Q: Which surface of the target does this binder cover? The target is the FKBP-type PPIase domain of trigger factor from Hyphomonas neptunium, and the design is a 92-residue minibinder.

Target: GDAVIVDFVGKIDGEAFEGGTAEQQSVVLGANRFIPGFEEQLLGVKAGEEKELNVSFPEDYPAANLAGKAAVFETKIHEVRAPQTP

Starting binder: GSREEFERLLRRAEEVFEEMIEVARDPKKSETSKRFFLLAANNRHIEIYDRVKKLPPGYREEFKRMYERNARRVKAVLEREGFPDVEMYEPR

Structure prediction before any mutation:
């Protein structure tokens, strides 16, 4: 899929959490390298777009501070690059 | 200083690798939760490396060497534990 160049900040109840922030990160859509639900919500985005992504941590998630919590990733799309063929 | 901050970031990245191994091997966790955790660990490493990139450039190479060594080790564990499809982050 496309490679999307993004900034993002993940927040739970308005507070950034560890591992939720990146700058100028290349995300190859469909590569299965990032938190589930993250890549899927970036399908169809355009350069310059700002989008909130919603991720829910499983109830039995190993990190107690995140288990069962809903997170919002505030994203800014810098660039969308052509698909990379396997 | 910069060296002290770098060492803190490096140790934190190593802790994340160890957590990945512990979670992958935990018989009490669901496959879904393990998979979520393992993929989220990449996000955690990205955040750490973003901070390393703000330090003098020489630290990036030292971080990448540590990272490659640990990622190879962890990937082998993930393959044995039933997660061959989980890809490791690659700091650039």
């Amino acid at each position: 899929g496309d490679a999307v160049i993004v900034d993002f900040v993940g927040k739970i109840d308005g507070e950034a959490f560890e591992g939720g922030t990146a700058e100028q990160q290349s995300v190859v859509l469909g590569a299965n390298r990032f938190i589930p639900g993250f890549e899927e919500q970036l399908l169809g985005v355009k350069a310059g777009e700002e989008k909130e992504l919603n991720v829910s941590f499983p109830e039995d998630y190993p990190a107690a501070n995140l288990a069962g919590k809903a997170a919002v990733f505030e994203t800014k799309i810098h660039e969308v690059r052509a698909p990379q063929t396997p | 200083g910069s060296r002290e901050e770098f060492e803190r970031l490096l140790r934190r990245a190593e802790e994340v690798f160890e957590e990945m191994i512990e979670v992958a091997r935990d018989p009490k966790k669901s496959e879904t939760s393990k998979r979520f955790f393992l993929l989220a660990a990449n996000n955690r490493h990205i955040e750490i490396y973003d901070r390393v990139k703000k330090l003098p450039p020489g630290y990036r190479e030292e971080f990448k060497r540590m990272y490659e060594r640990n990622a190879r080790r962890v990937k082998a564990v993930l393959e044995r534990e039933g997660f061959p499809d989980v890809e490791m982050y690659e700091p650039r």

A: It covers a surface made mostly of loops, chiefly using its second helix. The target offers hydrophobic Phe34, Ile35, Phe57, Tyr61 and Pro62, along with Gly19 and acidic Glu18 and Asp60. All structures and effects on binding here are computed, not measured.

Q: With the starting design as the current lead, what does N43Q+D50H do?

A: In binder helix 2, Asn43 rests against target Gly19, while Asp50 has no consistent contact. The variant is predicted to bind far more weakly, with no reliable placement on the target. Glutamine may be too long for the spot, but the edits cannot be separated.

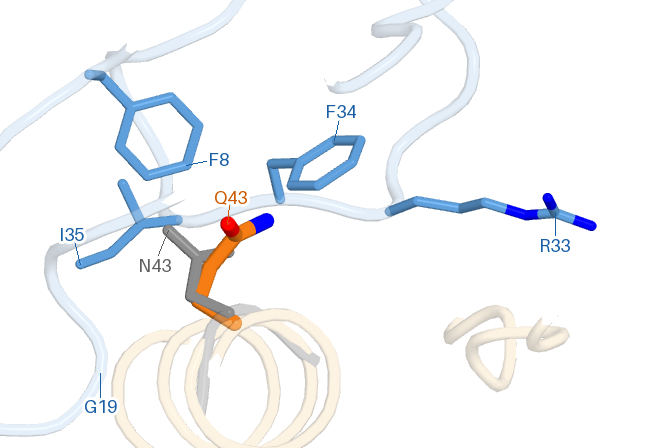
N43Q is overlaid on the earlier pose, with the old side chain gray, the new one orange, and target residues including Gly19 and Phe34 blue. Here and below, any dashes link polar atoms that lie close in one sampled model; some don't hold up in repeat predictions, and the text doesn't count them.

Q: What about F36E+F37L?

A: On the same helix, Phe36 touches target Ile35, Phe57 and Tyr61, and binder Phe37 meets target Tyr61 and Pro62. The calculation strongly disfavors the pair and leaves the binding mode uncertain. Replacing aromatic rings with a charge and a smaller side chain probably suits this hydrophobic patch poorly.

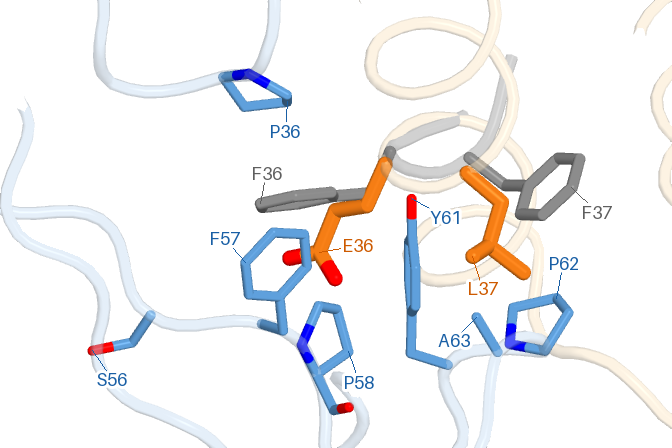
F36E+F37L is overlaid on the earlier pose near target Phe57, Tyr61 and Pro62.

Q: And E47R+D50E?

A: Binder Glu47 only grazes target Glu18, Gly19 and Thr21, and binder Asp50 has no regular partner. Predicted binding is worse. No dependable complex emerges, and such faint original contacts do not explain the loss.

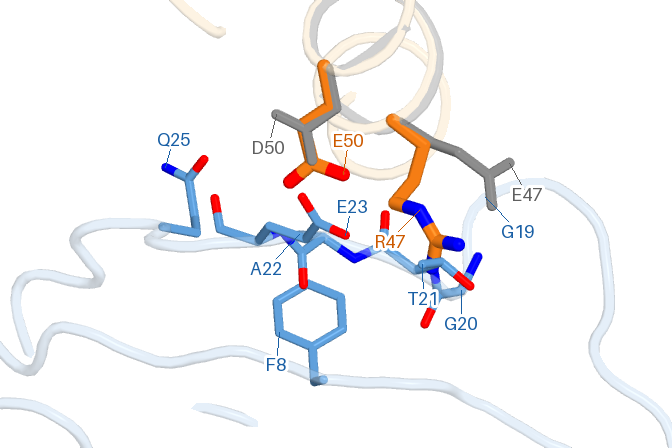
E47R+D50E is superimposed on the earlier pose beside target Gly19 and Thr21.

Q: How does T32R+E47H fare?

A: Thr32, in binder helix 2, has no lasting contact, and Glu47 skims the loop around target Gly19. This variant is predicted to bind more tightly and becomes the current lead. Its Arg32 lies against target Asn32 and Pro36, hydrogen-bonds to the Phe34 backbone and forms a salt bridge with Glu40. Binder His47 meets target Thr21, and binder Leu39 gains target Gln25. Arginine's reach and charge plausibly help, though neither edit is tested alone.

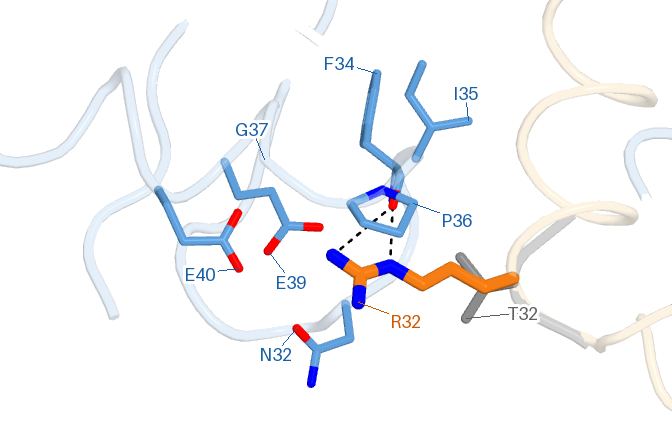
T32R appears near target Asn32, Phe34, Pro36 and Glu40, with the old binder overlaid on the new pose.

Q: What happens with K29R+R32P?

A: Lys29, in a binder loop, touches target Asp60 and Pro62, while binder Arg32 holds the contacts just described. The variant is heavily disfavored, and its position is unresolved. Proline cannot supply the salt bridge and may distort the helix.

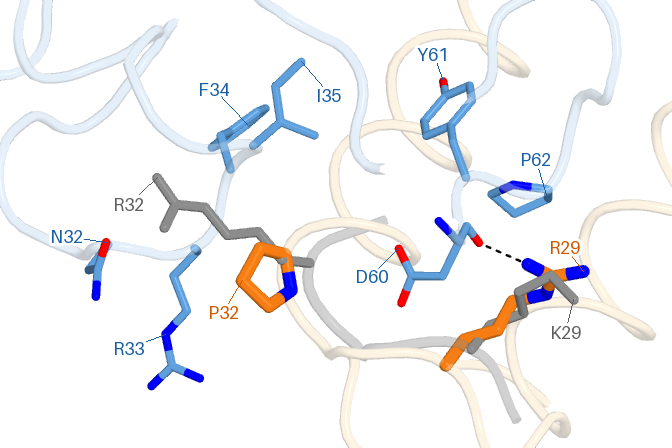
K29R+R32P is shown with target Asn32, Phe34, Asp60 and Pro62.

Q: And R32N+H47I?

A: Binder Arg32 reaches target Glu40, and binder His47 leans on target Thr21. Much weaker binding is predicted, without a convincing docked arrangement. Short, neutral asparagine probably cannot stand in for arginine, although isoleucine may contribute too.

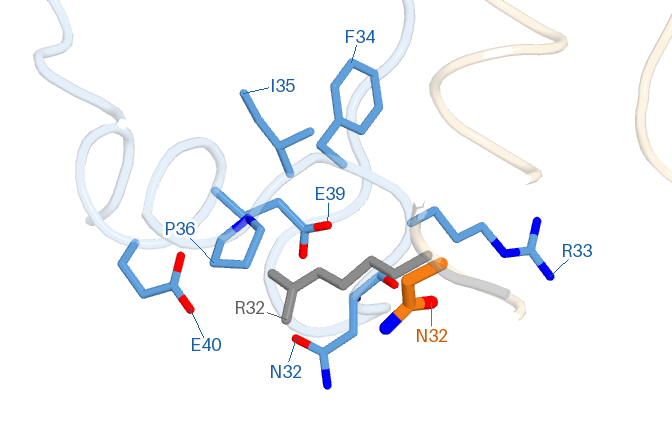
R32N is overlaid on the earlier pose near target Asn32, Pro36 and Glu40.

Q: What comes of R35W+A40V?

A: In binder helix 2, Arg35 presses against target Arg33, bringing positive charges together, and binder Ala40 touches target Gly19. The calculation favors this variant, making it the current lead. Trp35 and Val40 keep those respective partners. Binder Phe37 gains a backbone hydrogen bond to target Tyr61, while binder Arg44 loses contact with target Gly19. Tryptophan likely relieves repulsion while offering arginine a broad ring, and valine may fill space better; their shares are unknown.

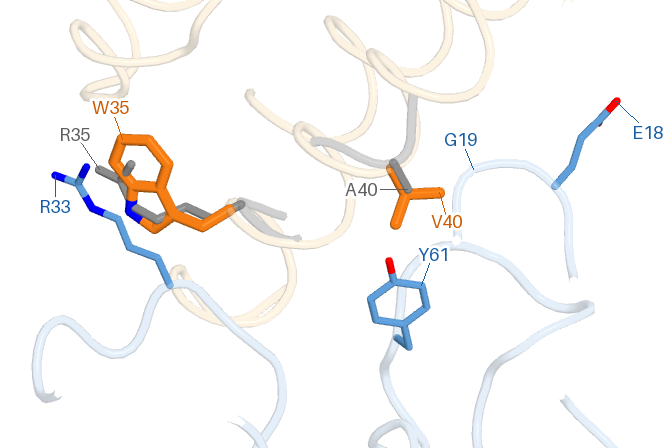
R35W+A40V is shown with target Glu18, Gly19, Arg33 and Tyr61.

Q: How about V23M+R32Y?

A: Val23, in binder helix 1, contacts target Pro62, and binder Arg32 pairs with target Glu40. The variant is predicted to bind far worse and cannot be placed with confidence. Tyrosine lacks the positive charge, and methionine may crowd the proline.

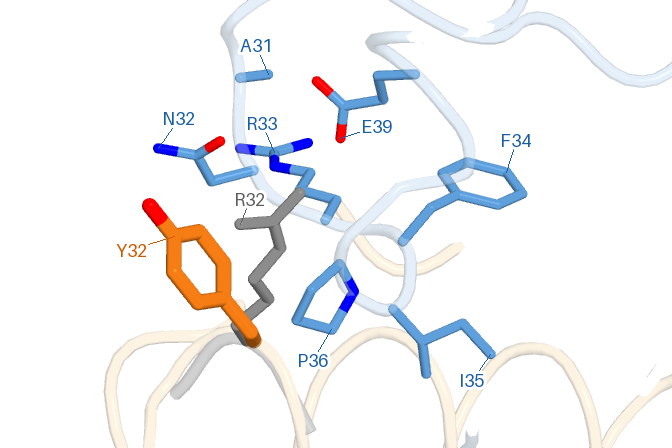
R32Y is superimposed on the earlier pose beside target Asn32, Phe34 and Pro36.

Q: What does S30E+W35E do?

A: Binder loop residue Ser30 brushes target Asp60, and binder Trp35 lies on target Arg33. Predicted binding falls sharply, with no clear binding mode. Glutamate at position 30 may repel Asp60, and any attraction to Arg33 from position 35 seems insufficient to compensate.

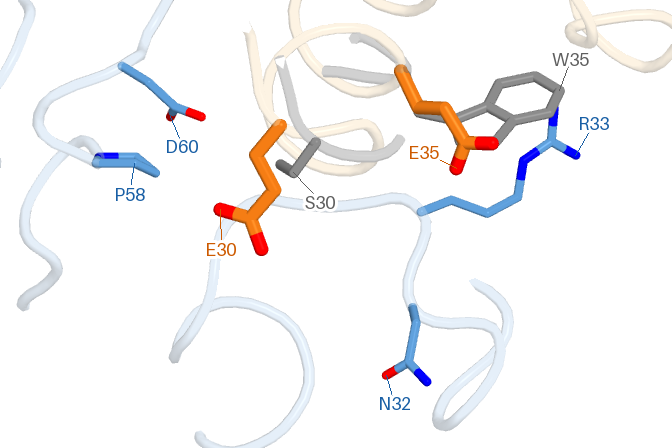
S30E+W35E is shown near target Arg33 and Asp60.

Q: And R32T+W35R?

A: These edits restore starting residues where binder Arg32 engages target Asn32, Phe34, Pro36 and Glu40, and binder Trp35 covers target Arg33. The calculation strongly disfavors the reversal. Binder Thr32 only hydrogen-bonds to the backbone of target Asn32, and binder Arg35 again adjoins target Arg33. The lost salt bridge and renewed repulsion are likely causes, and keeping Val40 in the binder does not offset the change.

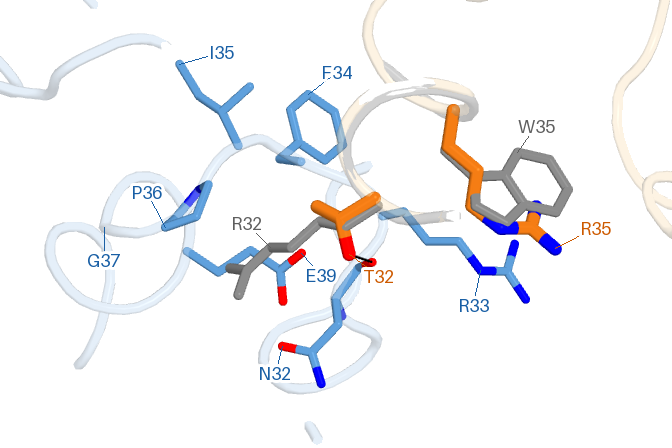
R32T+W35R is shown with target Asn32, Arg33 and Pro36.

Q: How does N43I+H47R compare?

A: In the current lead, Asn43 touches target Gly19 and hydrogen-bonds to its backbone, while binder His47 now lacks a stable contact. The variant is expected to bind much more weakly. Its Ile43 meets target Ala22, and its Arg47 bonds to the backbone of target Thr21. Binder Phe36 loses target Phe73, binder Phe37 its hydrogen bond to target Tyr61, and binder Arg44 its packing against target Glu18. Losing asparagine's polar anchor may shift the whole helix.

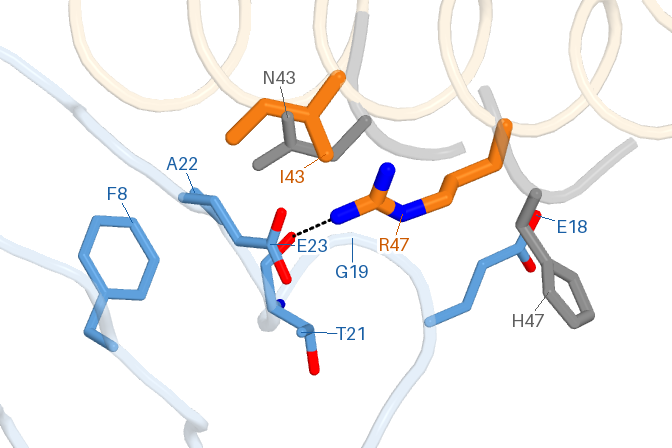
N43I+H47R is shown beside target Gly19, Thr21 and Ala22.

Q: What about E14R+H47E?

A: Neither Glu14, in binder helix 1, nor His47 consistently touches the target. This pair is predicted to bind better and is carried forward as the current lead. The restored Glu47 hydrogen-bonds to the backbone of target Gly19, while binder Arg14 finds no regular partner. That bond may help, as might longer-range attraction to the acidic target, but Glu47 only grazes this loop in the starting design, so the cause is uncertain.

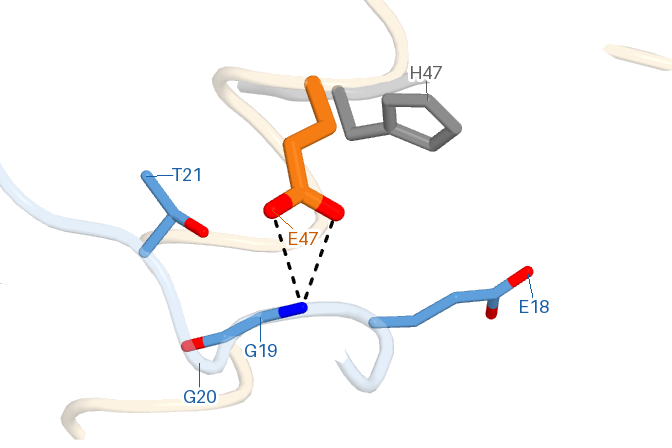
H47E is shown with target Glu18, Gly19, Gly20 and Thr21.

Q: What follows from R32F+L39Q?

A: Binder Arg32 still bridges to target Glu40, and Leu39, on the same binder helix, contacts target Gln25 and Phe34. The prediction is far weaker binding, with no trustworthy arrangement. Phenylalanine cannot reproduce arginine's polar bonds, and glutamine probably fits the target's aromatic ring less well than leucine.

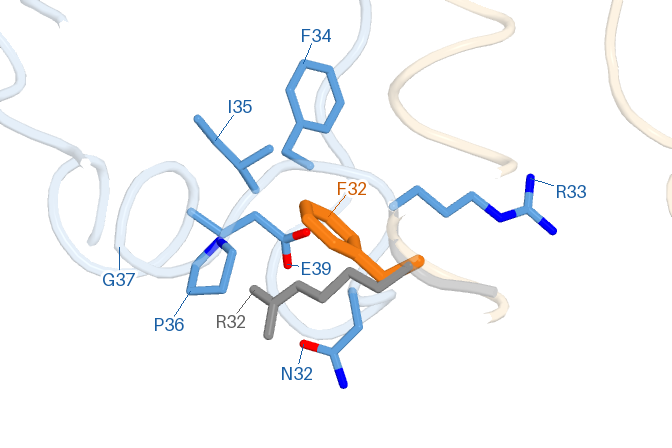
R32F is overlaid on the earlier pose near target Asn32, Phe34 and Pro36.

Q: And R32S+W35R?

A: Binder Arg32 spans target Asn32, Phe34, Pro36 and Glu40, with binder Trp35 against target Arg33. This variant is predicted to bind much worse. Its Ser32 scarcely reaches the target, its Arg35 faces the like charge of target Arg33, and its Phe36 loses a backbone-to-backbone hydrogen bond with that residue. As with threonine, short reach combined with repulsion is a plausible explanation.

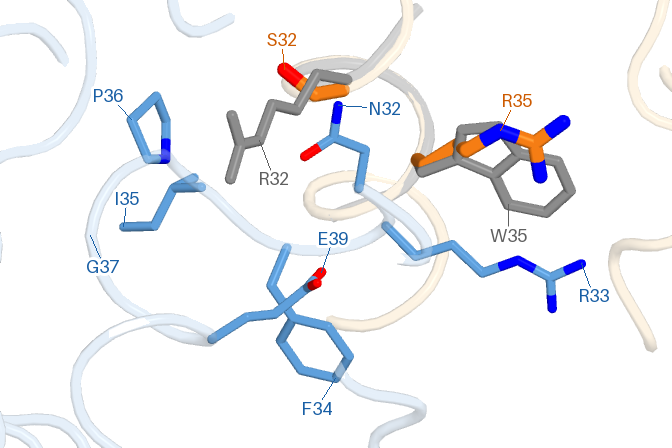
R32S+W35R is shown near target Asn32, Arg33 and Phe34.

Q: What does N43G+G58E do?

A: Binder Asn43 now hydrogen-bonds to the backbones of target Gly19 and Thr21, while Gly58, in binder helix 3, has no persistent contact. The calculation disfavors the variant by a wide margin. Its Gly43 only skims those residues and its Glu58 finds no partner, although binder Phe36 gains target Phe38. The missing hydrogen bonds probably matter, and glycine may also loosen the helix.

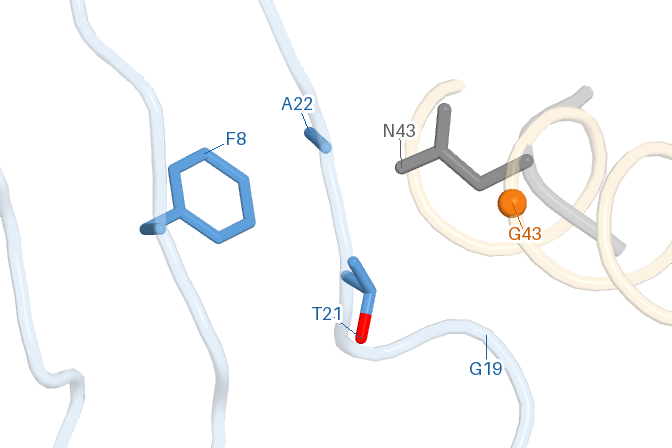
N43G is shown with target Phe8, Gly19, Thr21 and Ala22.

Q: How does S30R+F37L fare?

A: Binder Ser30 makes a backbone hydrogen bond to target Asp60. Binder Phe37 does likewise to target Tyr61 and nestles against Tyr61, Pro62 and Ala63. Modelled binding is far weaker, and the complex is poorly defined. Leucine may cover this loop less fully than a ring, though F37L never appears alone.

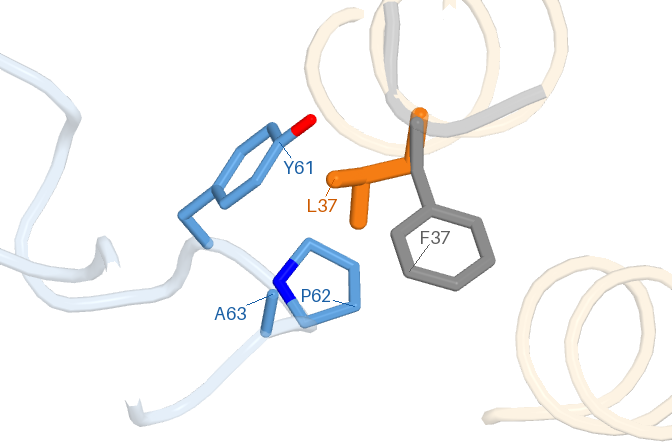
F37L is overlaid on the earlier pose beside target Tyr61, Pro62 and Ala63.

Q: What about K29E+F36L?

A: Binder Lys29 touches target Asp60 and Pro62. Binder Phe36 sits among target Phe34, Ile35, Phe57, Tyr61 and Phe73, its backbone bonded to that of Arg33. The pair is strongly disfavored, with no reliable placement. Leucine may underfill the pocket, and glutamate may repel target Asp60.

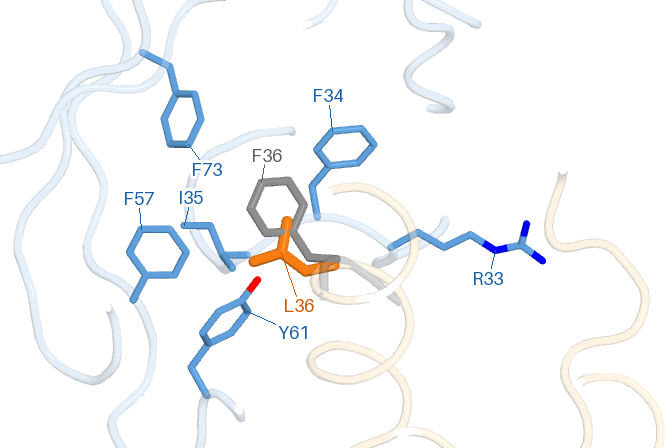
F36L is superimposed on the earlier pose among target Phe34, Ile35, Phe57, Tyr61 and Phe73.

Q: Which design is best overall?

A: It is the current lead, carrying E14R+T32R+R35W+A40V. It is predicted to bind far more tightly than the starting design, with a confidently modelled interface.

Final binder: GSREEFERLLRRAREVFEEMIEVARDPKKSERSKWFFLLVANNRHIEIYDRVKKLPPGYREEFKRMYERNARRVKAVLEREGFPDVEMYEPR

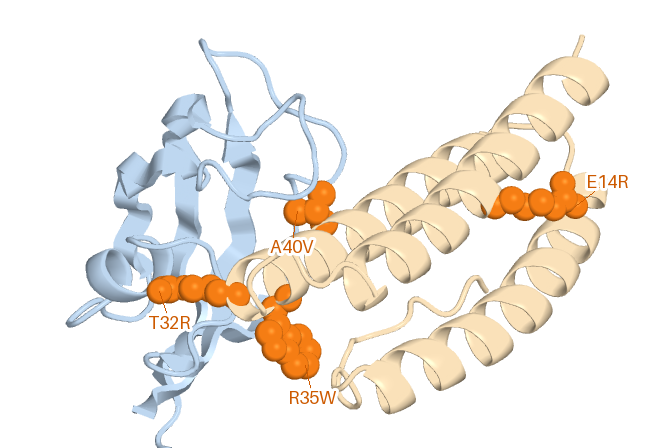
The final complex shows the target in pale blue and the binder in pale orange, with side chains changed from the start as orange spheres.

Q: What does this target want from a binder?

A: The predictions favor a helix with aromatic Phe36 in the target's hydrophobic pocket and Phe37 against the target's Tyr61 loop, supported by nonpolar binder Leu39 and Val40. They favor long, positive Arg32 reaching target Glu40, neutral, aromatic Trp35 against target Arg33, and compact, polar Asn43 bonding to the backbone of target Gly19 and Thr21. Around the edge, binder Arg12 and Arg44 pair with target Glu18, binder Asp85 with target Arg33, and binder Ser30 and Ser33 hydrogen-bond to target Asp60.

The calculation disfavors variants that replace binder Arg32 or Asn43, remove the rings at positions 36 or 37, put a charge at 35, or place acids near target Asp60. Because the edits come in pairs, each single-position preference remains an inference.